The surface this binder covers runs from the exposed face of a β-sheet across a neighboring helix and into the loops on either side, mixing aromatic side chains with charged ones. It belongs to a DUF6968 domain-containing protein from an unclassified Devosia. The binder is a 63-residue miniprotein that rests two helices against it.

Target sequence: MIIGMRELTAICKSGEHKTVALQLEAPVESEGAWRCWYEIRWPEDEWPAQLTRSFAYGVDSLSAIQMGLMKLGAELHFSSYHKEGKLYWTAGQIGYGVIVPRDARDLLRGEDARYLG

Starting binder: MSRLEQLRIMRRFFAASVPQPRTPKGYRLYLEEAALFARNHGMDVEFAYAVARRVYREVRRRR

Predicted starting complex, target first:
Amino acid sequence: MIIGMRELTAICKSGEHKTVALQLEAPVESEGAWRCWYEIRWPEDEWPAQLTRSFAYGVDSLSAIQMGLMKLGAELHFSSYHKEGKLYWTAGQIGYGVIVPRDARDLLRGEDARYLG
Amino acid sequence: MSRLEQLRIMRRFFAASVPQPRTPKGYRLYLEEAALFARNHGMDVEFAYAVARRVYREVRRRR
Repeated sequence: MIIGMRELTAICKSGEHKTVALQLEAPVESEGAWRCWYEIRWPEDEWPAQLTRSFAYGVDSLSAIQMGLMKLGAELHFSSYHKEGKLYWTAGQIGYGVIVPRDARDLLRGEDARYLG
Repeated sequence: MSRLEQLRIMRRFFAASVPQPRTPKGYRLYLEEAALFARNHGMDVEFAYAVARRVYREVRRRR
């Protein structure tokens, strides 16, 4: 079950602007471990590949959700699109409105650096 | 992407993924996350495991 989603836009090698789809799923418990799955669907199949699907672990459902959001944010900020300034949420603004773990805070830009850093 | 760049990204991403509190179950899942990262990004899974194990040891426990 999807509990959060967002669409960003990436500027591809062709110069075309294409959708980057983010989703966070409801945490699930299995054998005493909580997993919160997330996906990023990228427009090009290079690096990052077209589909990033992974999970975050938590000792409880809240921890898994928090880590899931932070890992999703980290994936965005380590992407080549972010590095090259080719990723945006809202035209004319810099920042995606997604939190990051402490180890990626230096990668925040624009509104993200101001309000989430 | 060069192997050095892969290492730099892996180290930062895996450091962010180290579970707190640390438990045997969390460690196994942390390694599963590392393998998924490698598969998602076309990187060598055994290389990712080696980096993830080292990062797990290097990251300070939170106070």

All structures and binding effects here come from computation, not from experiment. Each step edits the reference, meaning the best design so far. Edited residues are always the binder's, and the partners they touch are the target's.

What do p.Phe13Asn, p.Glu33Ala and p.Phe37Leu do together? In the first helix, Phe13 lies against the target's Lys71, Ala74, Glu75 and Phe78. In the second, Glu33 touches Phe55, hydrogen-bonds to the Tyr57 backbone and forms a salt bridge with Lys71, while Phe37 grazes Glu75. The trio is predicted to be severely damaging, and no reliable pose emerges. Removing a buried ring and a charge pair at once may be too much.

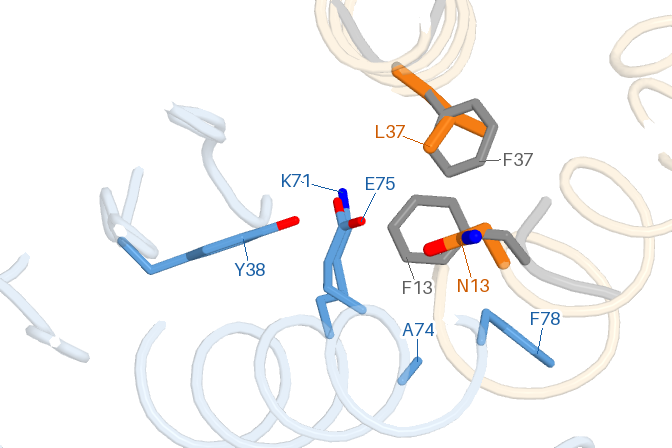
p.Phe13Asn and p.Phe37Leu, overlaid on the reference pose near Lys71, Glu75 and Phe78, with old side chains gray, new ones orange and target residues blue. Each close-up shows one of several predicted models, with close polar atoms joined by dashes; only those that persist from model to model count as bonds in the text.

How about p.Ser17Gly, p.Lys25Asn and p.Glu33Asp? Ser17 brushes Met67 and Lys71, Lys25 pairs with Glu31 and touches Ala33, and Glu33 holds Lys71. The variant scores below the reference. Asp33 keeps its salt bridge and bonds to Ser54, but leaves Phe55 and Tyr57. Asn25 trades its charge pair for a bond to the Gly32 backbone, and glycine may loosen the first helix, so the blame cannot be assigned.

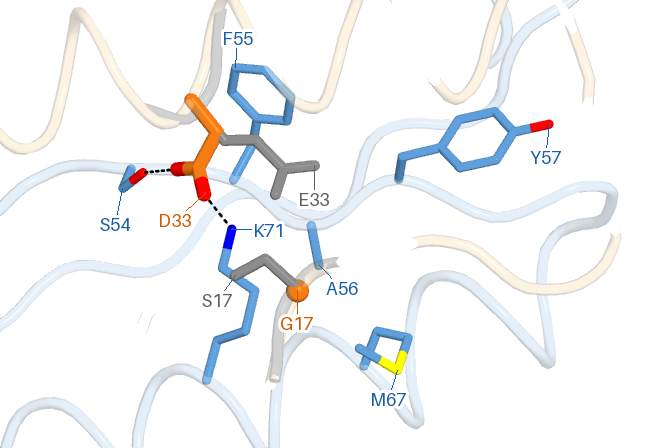
p.Glu33Asp and p.Ser17Gly beside the target's Ser54, Phe55, Met67 and Lys71.

What happens with p.Leu36Glu alone? Leu36, in the second helix, sits on Trp37, Ser54 and Phe55 of the target's sheet. The edit is predicted to destabilize the complex greatly. Glu36 only skims Arg53 and Ser54, probably because a carboxylate is costly to strip of water and a poor partner for this aromatic patch.

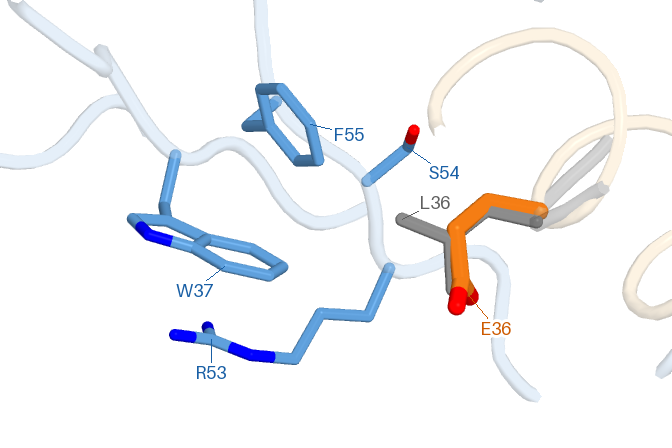
p.Leu36Glu over the target's Trp37, Arg53, Ser54 and Phe55.

Where do p.Met1Gln, p.Arg12Gln and p.Ala15Glu lead? Met1 touches Trp47, and Ala15 just reaches Asp103. Arg12 rests on Phe78 and Leu107, bonds to the Asp103 backbone and pairs with Asp106. This design is expected to be a weaker binder. Gln1 leaves Trp47, Gln12 gives up Leu107 and the salt bridge, and Glu15 sits close to Asp103. A shift toward negative charge likely suits this acidic corner badly.

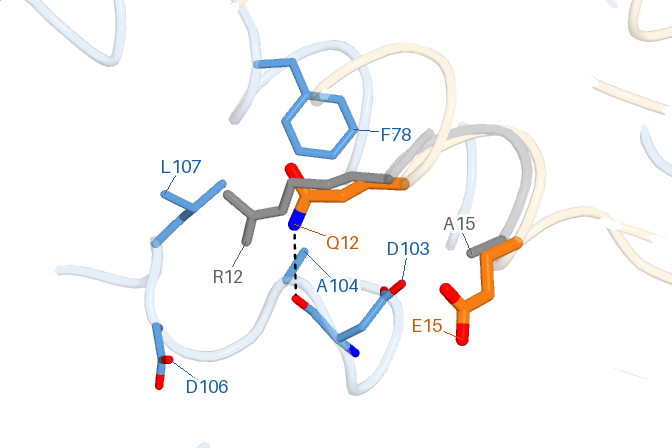
p.Arg12Gln and p.Ala15Glu near the target's Phe78, Asp103 and Asp106.

And p.Arg12Ser with p.Pro19Val and p.Asn40His? Besides the link from Arg12 to Asp106, these edits affect Pro19, a loop residue on Tyr57, and Asn40, which touches Thr52 and bonds to the Arg53 backbone. The combination comes out far behind in the prediction. It has no dependable pose, so contacts cannot say which change matters.

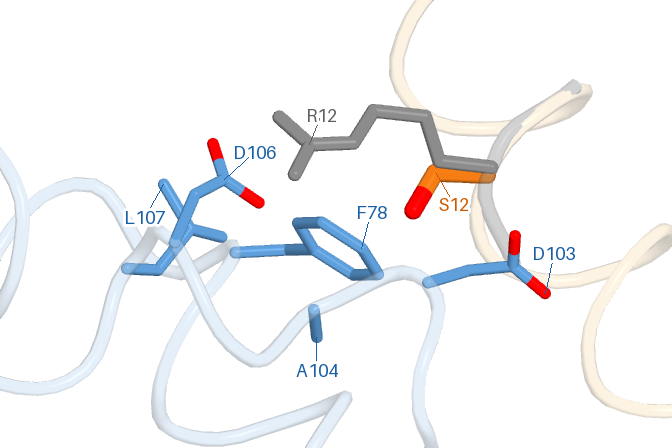
p.Arg12Ser, overlaid on the reference pose near the target's Phe78, Asp103 and Asp106.

What does p.Glu33Tyr do? It puts a ring where glutamate touches Phe55, bonds to Tyr57 and pairs with Lys71. The variant scores below the reference. Tyr33 keeps the backbone bond and lies against Phe55, Ala56 and Lys71, but the salt bridge is gone and the binder's Phe13 loses Lys71. Extra packing apparently does not repay the missing charge.

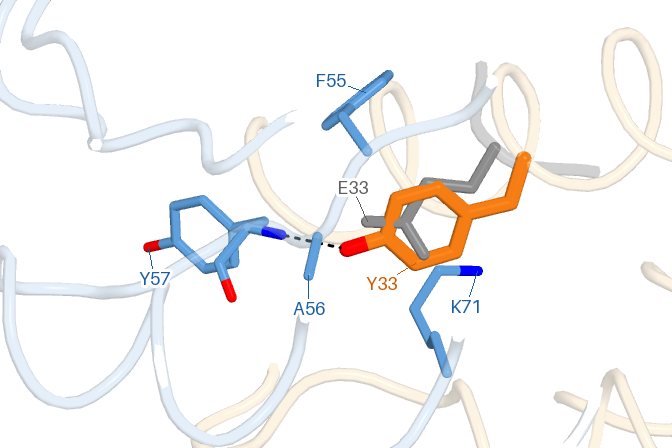
p.Glu33Tyr among the target's Phe55, Ala56, Tyr57 and Lys71.

How does p.Phe13Ile fare? The phenylalanine spans the target's helix from Lys71 to Phe78. The swap is predicted to be damaging. Ile13 retains only Phe78, and the binder's His41 loses a hydrogen bond to Glu75, though a few contacts form elsewhere. Isoleucine is hydrophobic too, but seems too short to cover the same ground.

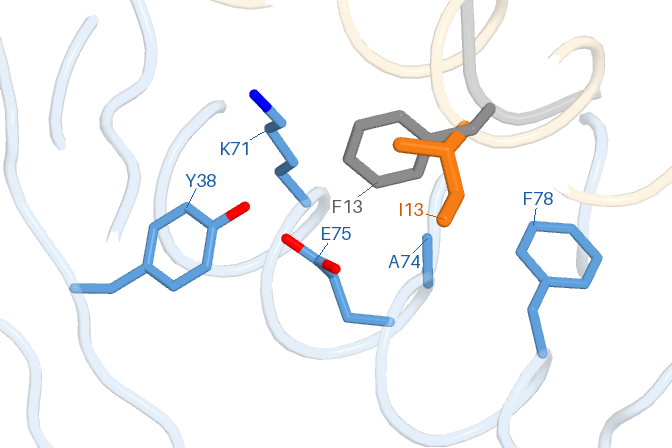
p.Phe13Ile facing the target's Lys71, Ala74, Glu75 and Phe78.

What follows from p.Ala16Thr, p.Leu29Pro and p.Leu36Asn? Ala16 touches Pro101, Leu29 covers Phe55 and Tyr57, and Leu36 covers Trp37, Ser54 and Phe55. The result is expected to be a much weaker binder. Thr16 keeps its contact, but Pro29 loses Phe55, Asn36 loses Trp37 while bonding to Ser54, and the binder's loop leaves Tyr57 and Val59. Proline may distort the helix, adding to the loss of hydrophobic cover.

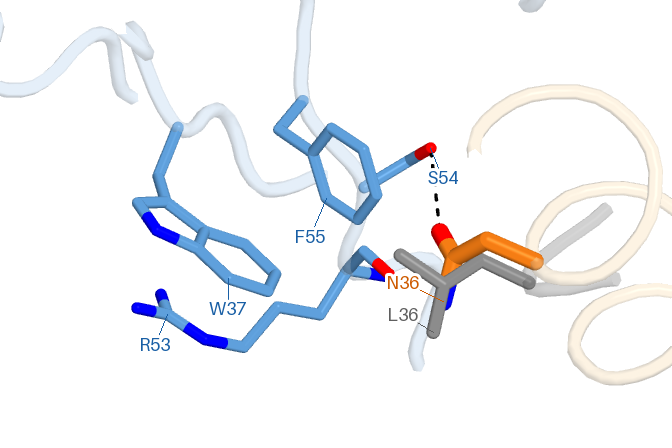
p.Leu36Asn over the target's Trp37, Ser54 and Phe55.

What about p.Phe37Tyr? It adds a hydroxyl to a ring that only grazes Glu75. The edit is predicted to be advantageous, and this design becomes the reference. Tyr37 itself makes just glancing contact with Trp47 and Glu75. Elsewhere, the binder's Gln6 meets Trp47, Ala16 meets Asp103 and Asn40 forms a backbone-to-backbone bond with Ala49, while Arg12 leaves Leu107. The benefit may come from the binder settling differently.

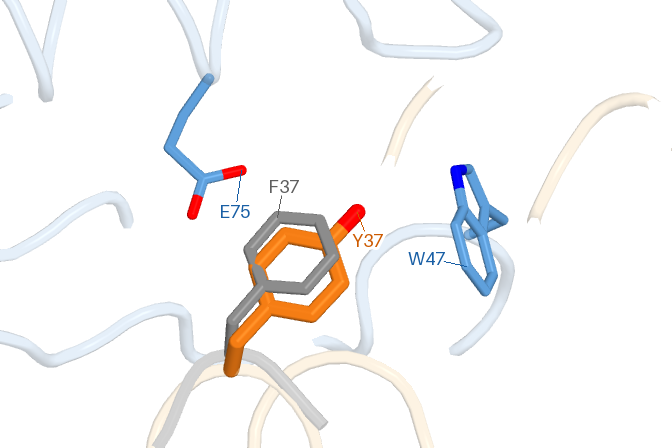
p.Phe37Tyr beside the target's Trp47 and Glu75.

With Tyr37 in place, what do p.Gln6Lys, p.Phe13Leu and p.Ser17Ala bring? Gln6 rests on Trp47, Phe13 spans the target's helix, and Ser17 brushes Lys71. The set scores far below the reference. Lys6 still touches Trp47 and Ala17 stays peripheral, but Leu13 keeps only Phe78, and the recent contacts with Asp103 and Ala49 disappear. The resemblance to isoleucine makes Leu13 a suspect, though it is not isolated.

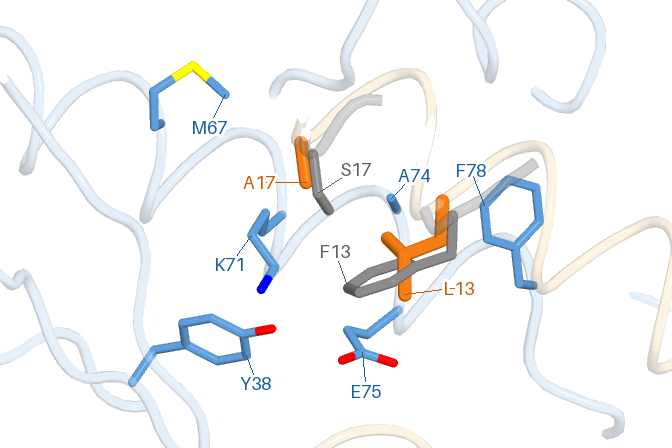
p.Phe13Leu and p.Ser17Ala near the target's Met67, Lys71, Glu75 and Phe78.

How do p.Phe13Met, p.Glu33Asp and p.Asn40Val combine? Phe13 covers the target's helix, Glu33 meets Phe55 and Lys71, and Asn40 holds Ala49, Thr52 and Arg53. They come out behind in the prediction. Met13 preserves the ring's contacts, and Asp33 keeps both partners while adding Ser54. Val40, however, loses the hydrogen bonds at the sheet's edge, a plausible cost in keeping with its lack of a polar side chain.

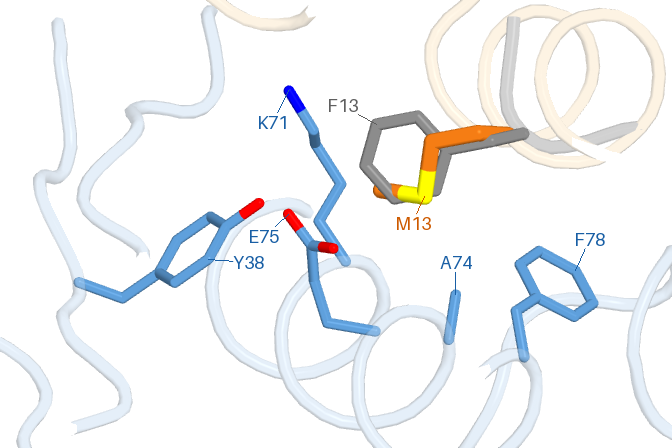
p.Phe13Met against the target's Lys71, Ala74, Glu75 and Phe78.

What does p.Glu33Leu change? It replaces the acid beside Phe55 and Lys71 with a hydrocarbon of similar size. This is predicted to be highly damaging, with no trustworthy pose. Leucine can neither balance the lysine's charge nor form a side-chain hydrogen bond, which may explain why it fares worse than tyrosine did.

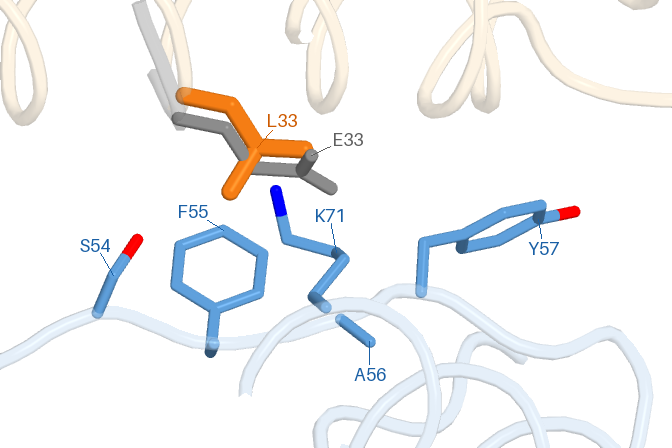
p.Glu33Leu near the target's Phe55, Tyr57 and Lys71.

What comes of p.Leu29Glu, p.Glu32Ala and p.His41Ile? All lie in the second helix: Leu29 on Phe55 and Tyr57, Glu32 on Phe55 and paired with Arg35, and His41 on Trp47 and Pro48. Together they are predicted to destabilize the complex severely. No convincing pose remains, perhaps because contacts are disturbed along the whole helix.

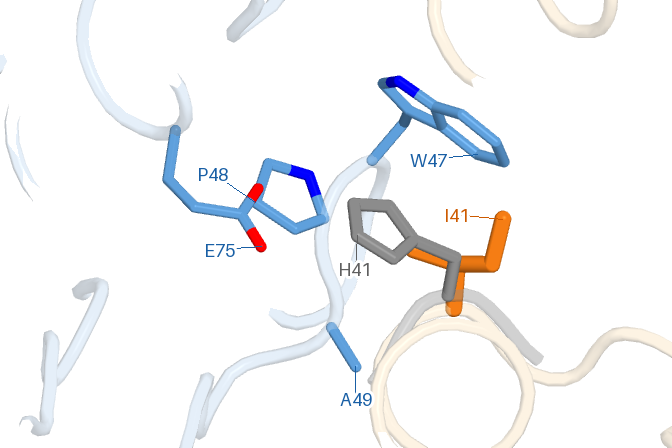
p.His41Ile, overlaid on the reference pose near the target's Trp47, Pro48 and Glu75.

What is the effect of p.Arg12Asn alone? The arginine lies on Phe78 and reaches both the Asp103 backbone and Asp106. The variant is expected to be a weaker binder. Asn12 keeps only Phe78, and at the binder's tip Met1 and Gln6 leave Trp47. As glutamine also suggested, this position seems to need both length and positive charge.

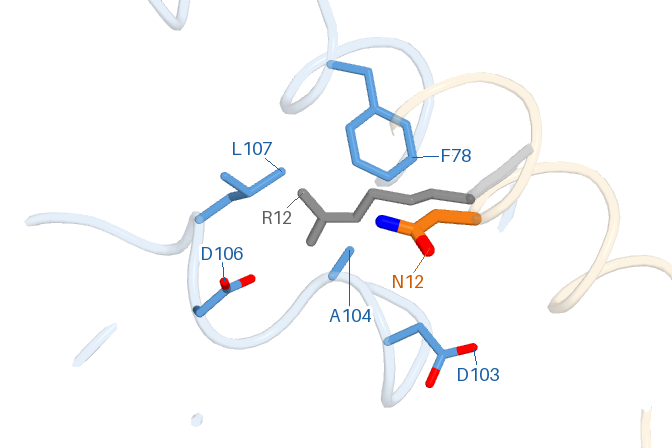
p.Arg12Asn near the target's Phe78, Asp103 and Asp106.

Where do p.Pro21Glu, p.Lys25Gln and p.Gly42His take the design? Pro21, in a loop, now only skims Val59. Lys25 touches Ala33 and bonds to the Glu31 backbone, and Gly42, just past the second helix, has no lasting partner. The variant comes out ahead in the prediction, and all three edits enter the reference. Glu21 settles on Val59, His42 bonds to Asp45 and touches Ala49, and Gln25 largely withdraws. New contacts at the rim may explain the gain, but no edit can be credited alone.

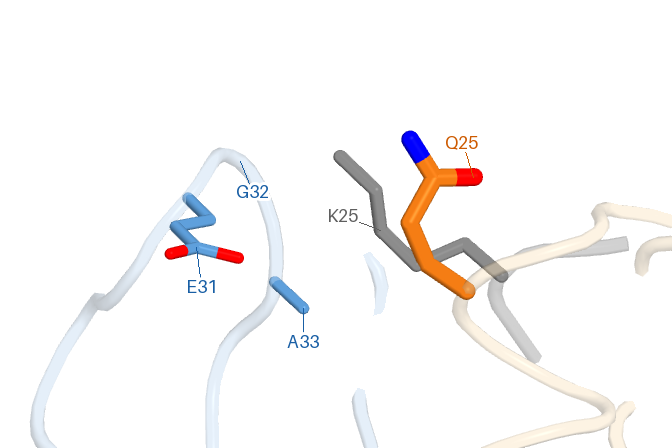
p.Lys25Gln beside the target's Glu31, Gly32 and Ala33.

How does p.Met1Ser compare? The terminal methionine rests on Trp47 and Ser80. The edit is predicted to be tolerated, scoring about level, and is not carried forward. Ser1 merely brushes Lys83. The binder's Gln6 and Ile9 leave Trp47 and Phe13 leaves Phe78, while His42 gains a bond to Gln50. A flexible terminus may contribute little, though the contacts do not explain why the other losses go unpunished.

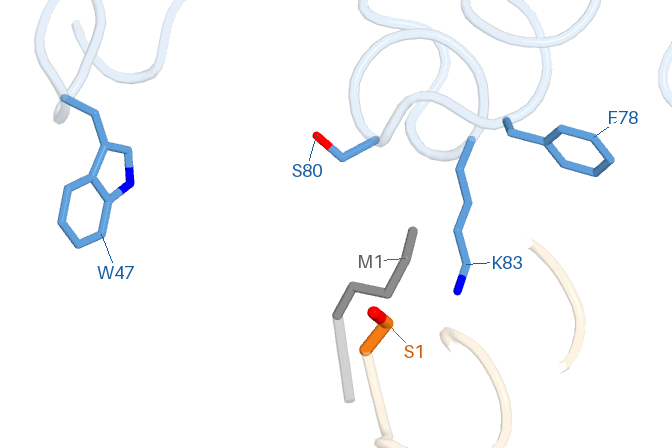
p.Met1Ser near the target's Trp47, Ser80 and Lys83.

What happens with p.Leu29Arg? The leucine now lies against Arg35, Phe55 and Tyr57. The variant scores below the reference. Arg29 keeps both aromatic contacts and pairs with Glu31, but comes close to the target's Arg35, and the binder's Glu21 loses Val59. Repulsion and the burial of a charge may outweigh the new salt bridge.

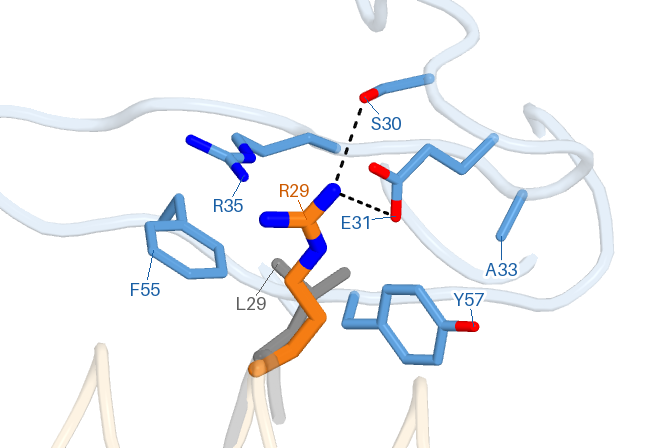
p.Leu29Arg among the target's Glu31, Arg35, Phe55 and Tyr57.

And what of p.Phe13Leu, p.Glu33Phe and p.Leu36Val? Phe13 spans the target's helix, Glu33 meets Phe55 and Lys71, and Leu36 sits on Trp37, Ser54 and Phe55. This design is expected to be a far weaker binder. Leu13 again keeps only Phe78, Phe33 touches Lys71 without balancing its charge, and Val36 falls short of Trp37. Each position has proved sensitive on its own, so the costs probably accumulate.

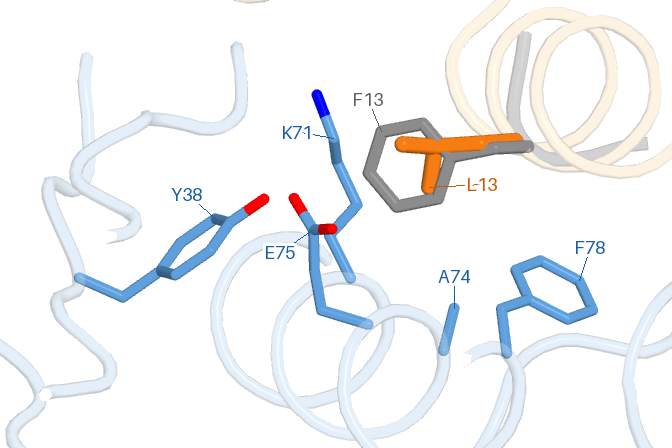
p.Phe13Leu facing the target's Lys71, Ala74, Glu75 and Phe78.

The best design overall carries p.Pro21Glu, p.Lys25Gln, p.Phe37Tyr and p.Gly42His. It scores far above the starting binder, with a confidently predicted interface.

Final binder: MSRLEQLRIMRRFFAASVPQERTPQGYRLYLEEAALYARNHHMDVEFAYAVARRVYREVRRRR

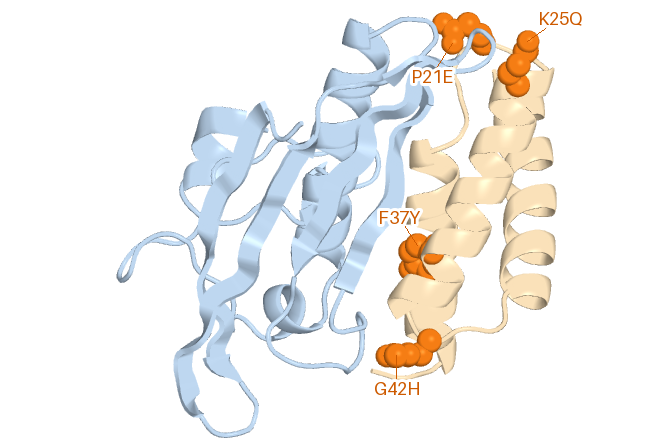
The final complex, with the target pale blue, the binder pale orange and side chains that differ from the start as orange spheres.

For this target, the predictions favor a broad ring at binder position 13 across the Lys71 to Phe78 helix, and leucines at 29 and 36 over the sheet's Trp37, Phe55 and Tyr57. They favor glutamate at 33 to meet Lys71 and arginine at 12 to reach Asp106. Asn40, bonded to the sheet's edge, and the binder's Glu32 and His41 also look worth keeping, though they were only changed alongside other residues.

The predicted gains lie around this core: tyrosine at 37, and Glu21, Gln25 and His42 as a group. The predictions argue against shorter branched side chains at 13, neutral ones at 12 or 33, polar or smaller ones at 36, and charge at 29, even when the replacement offers a new contact of its own.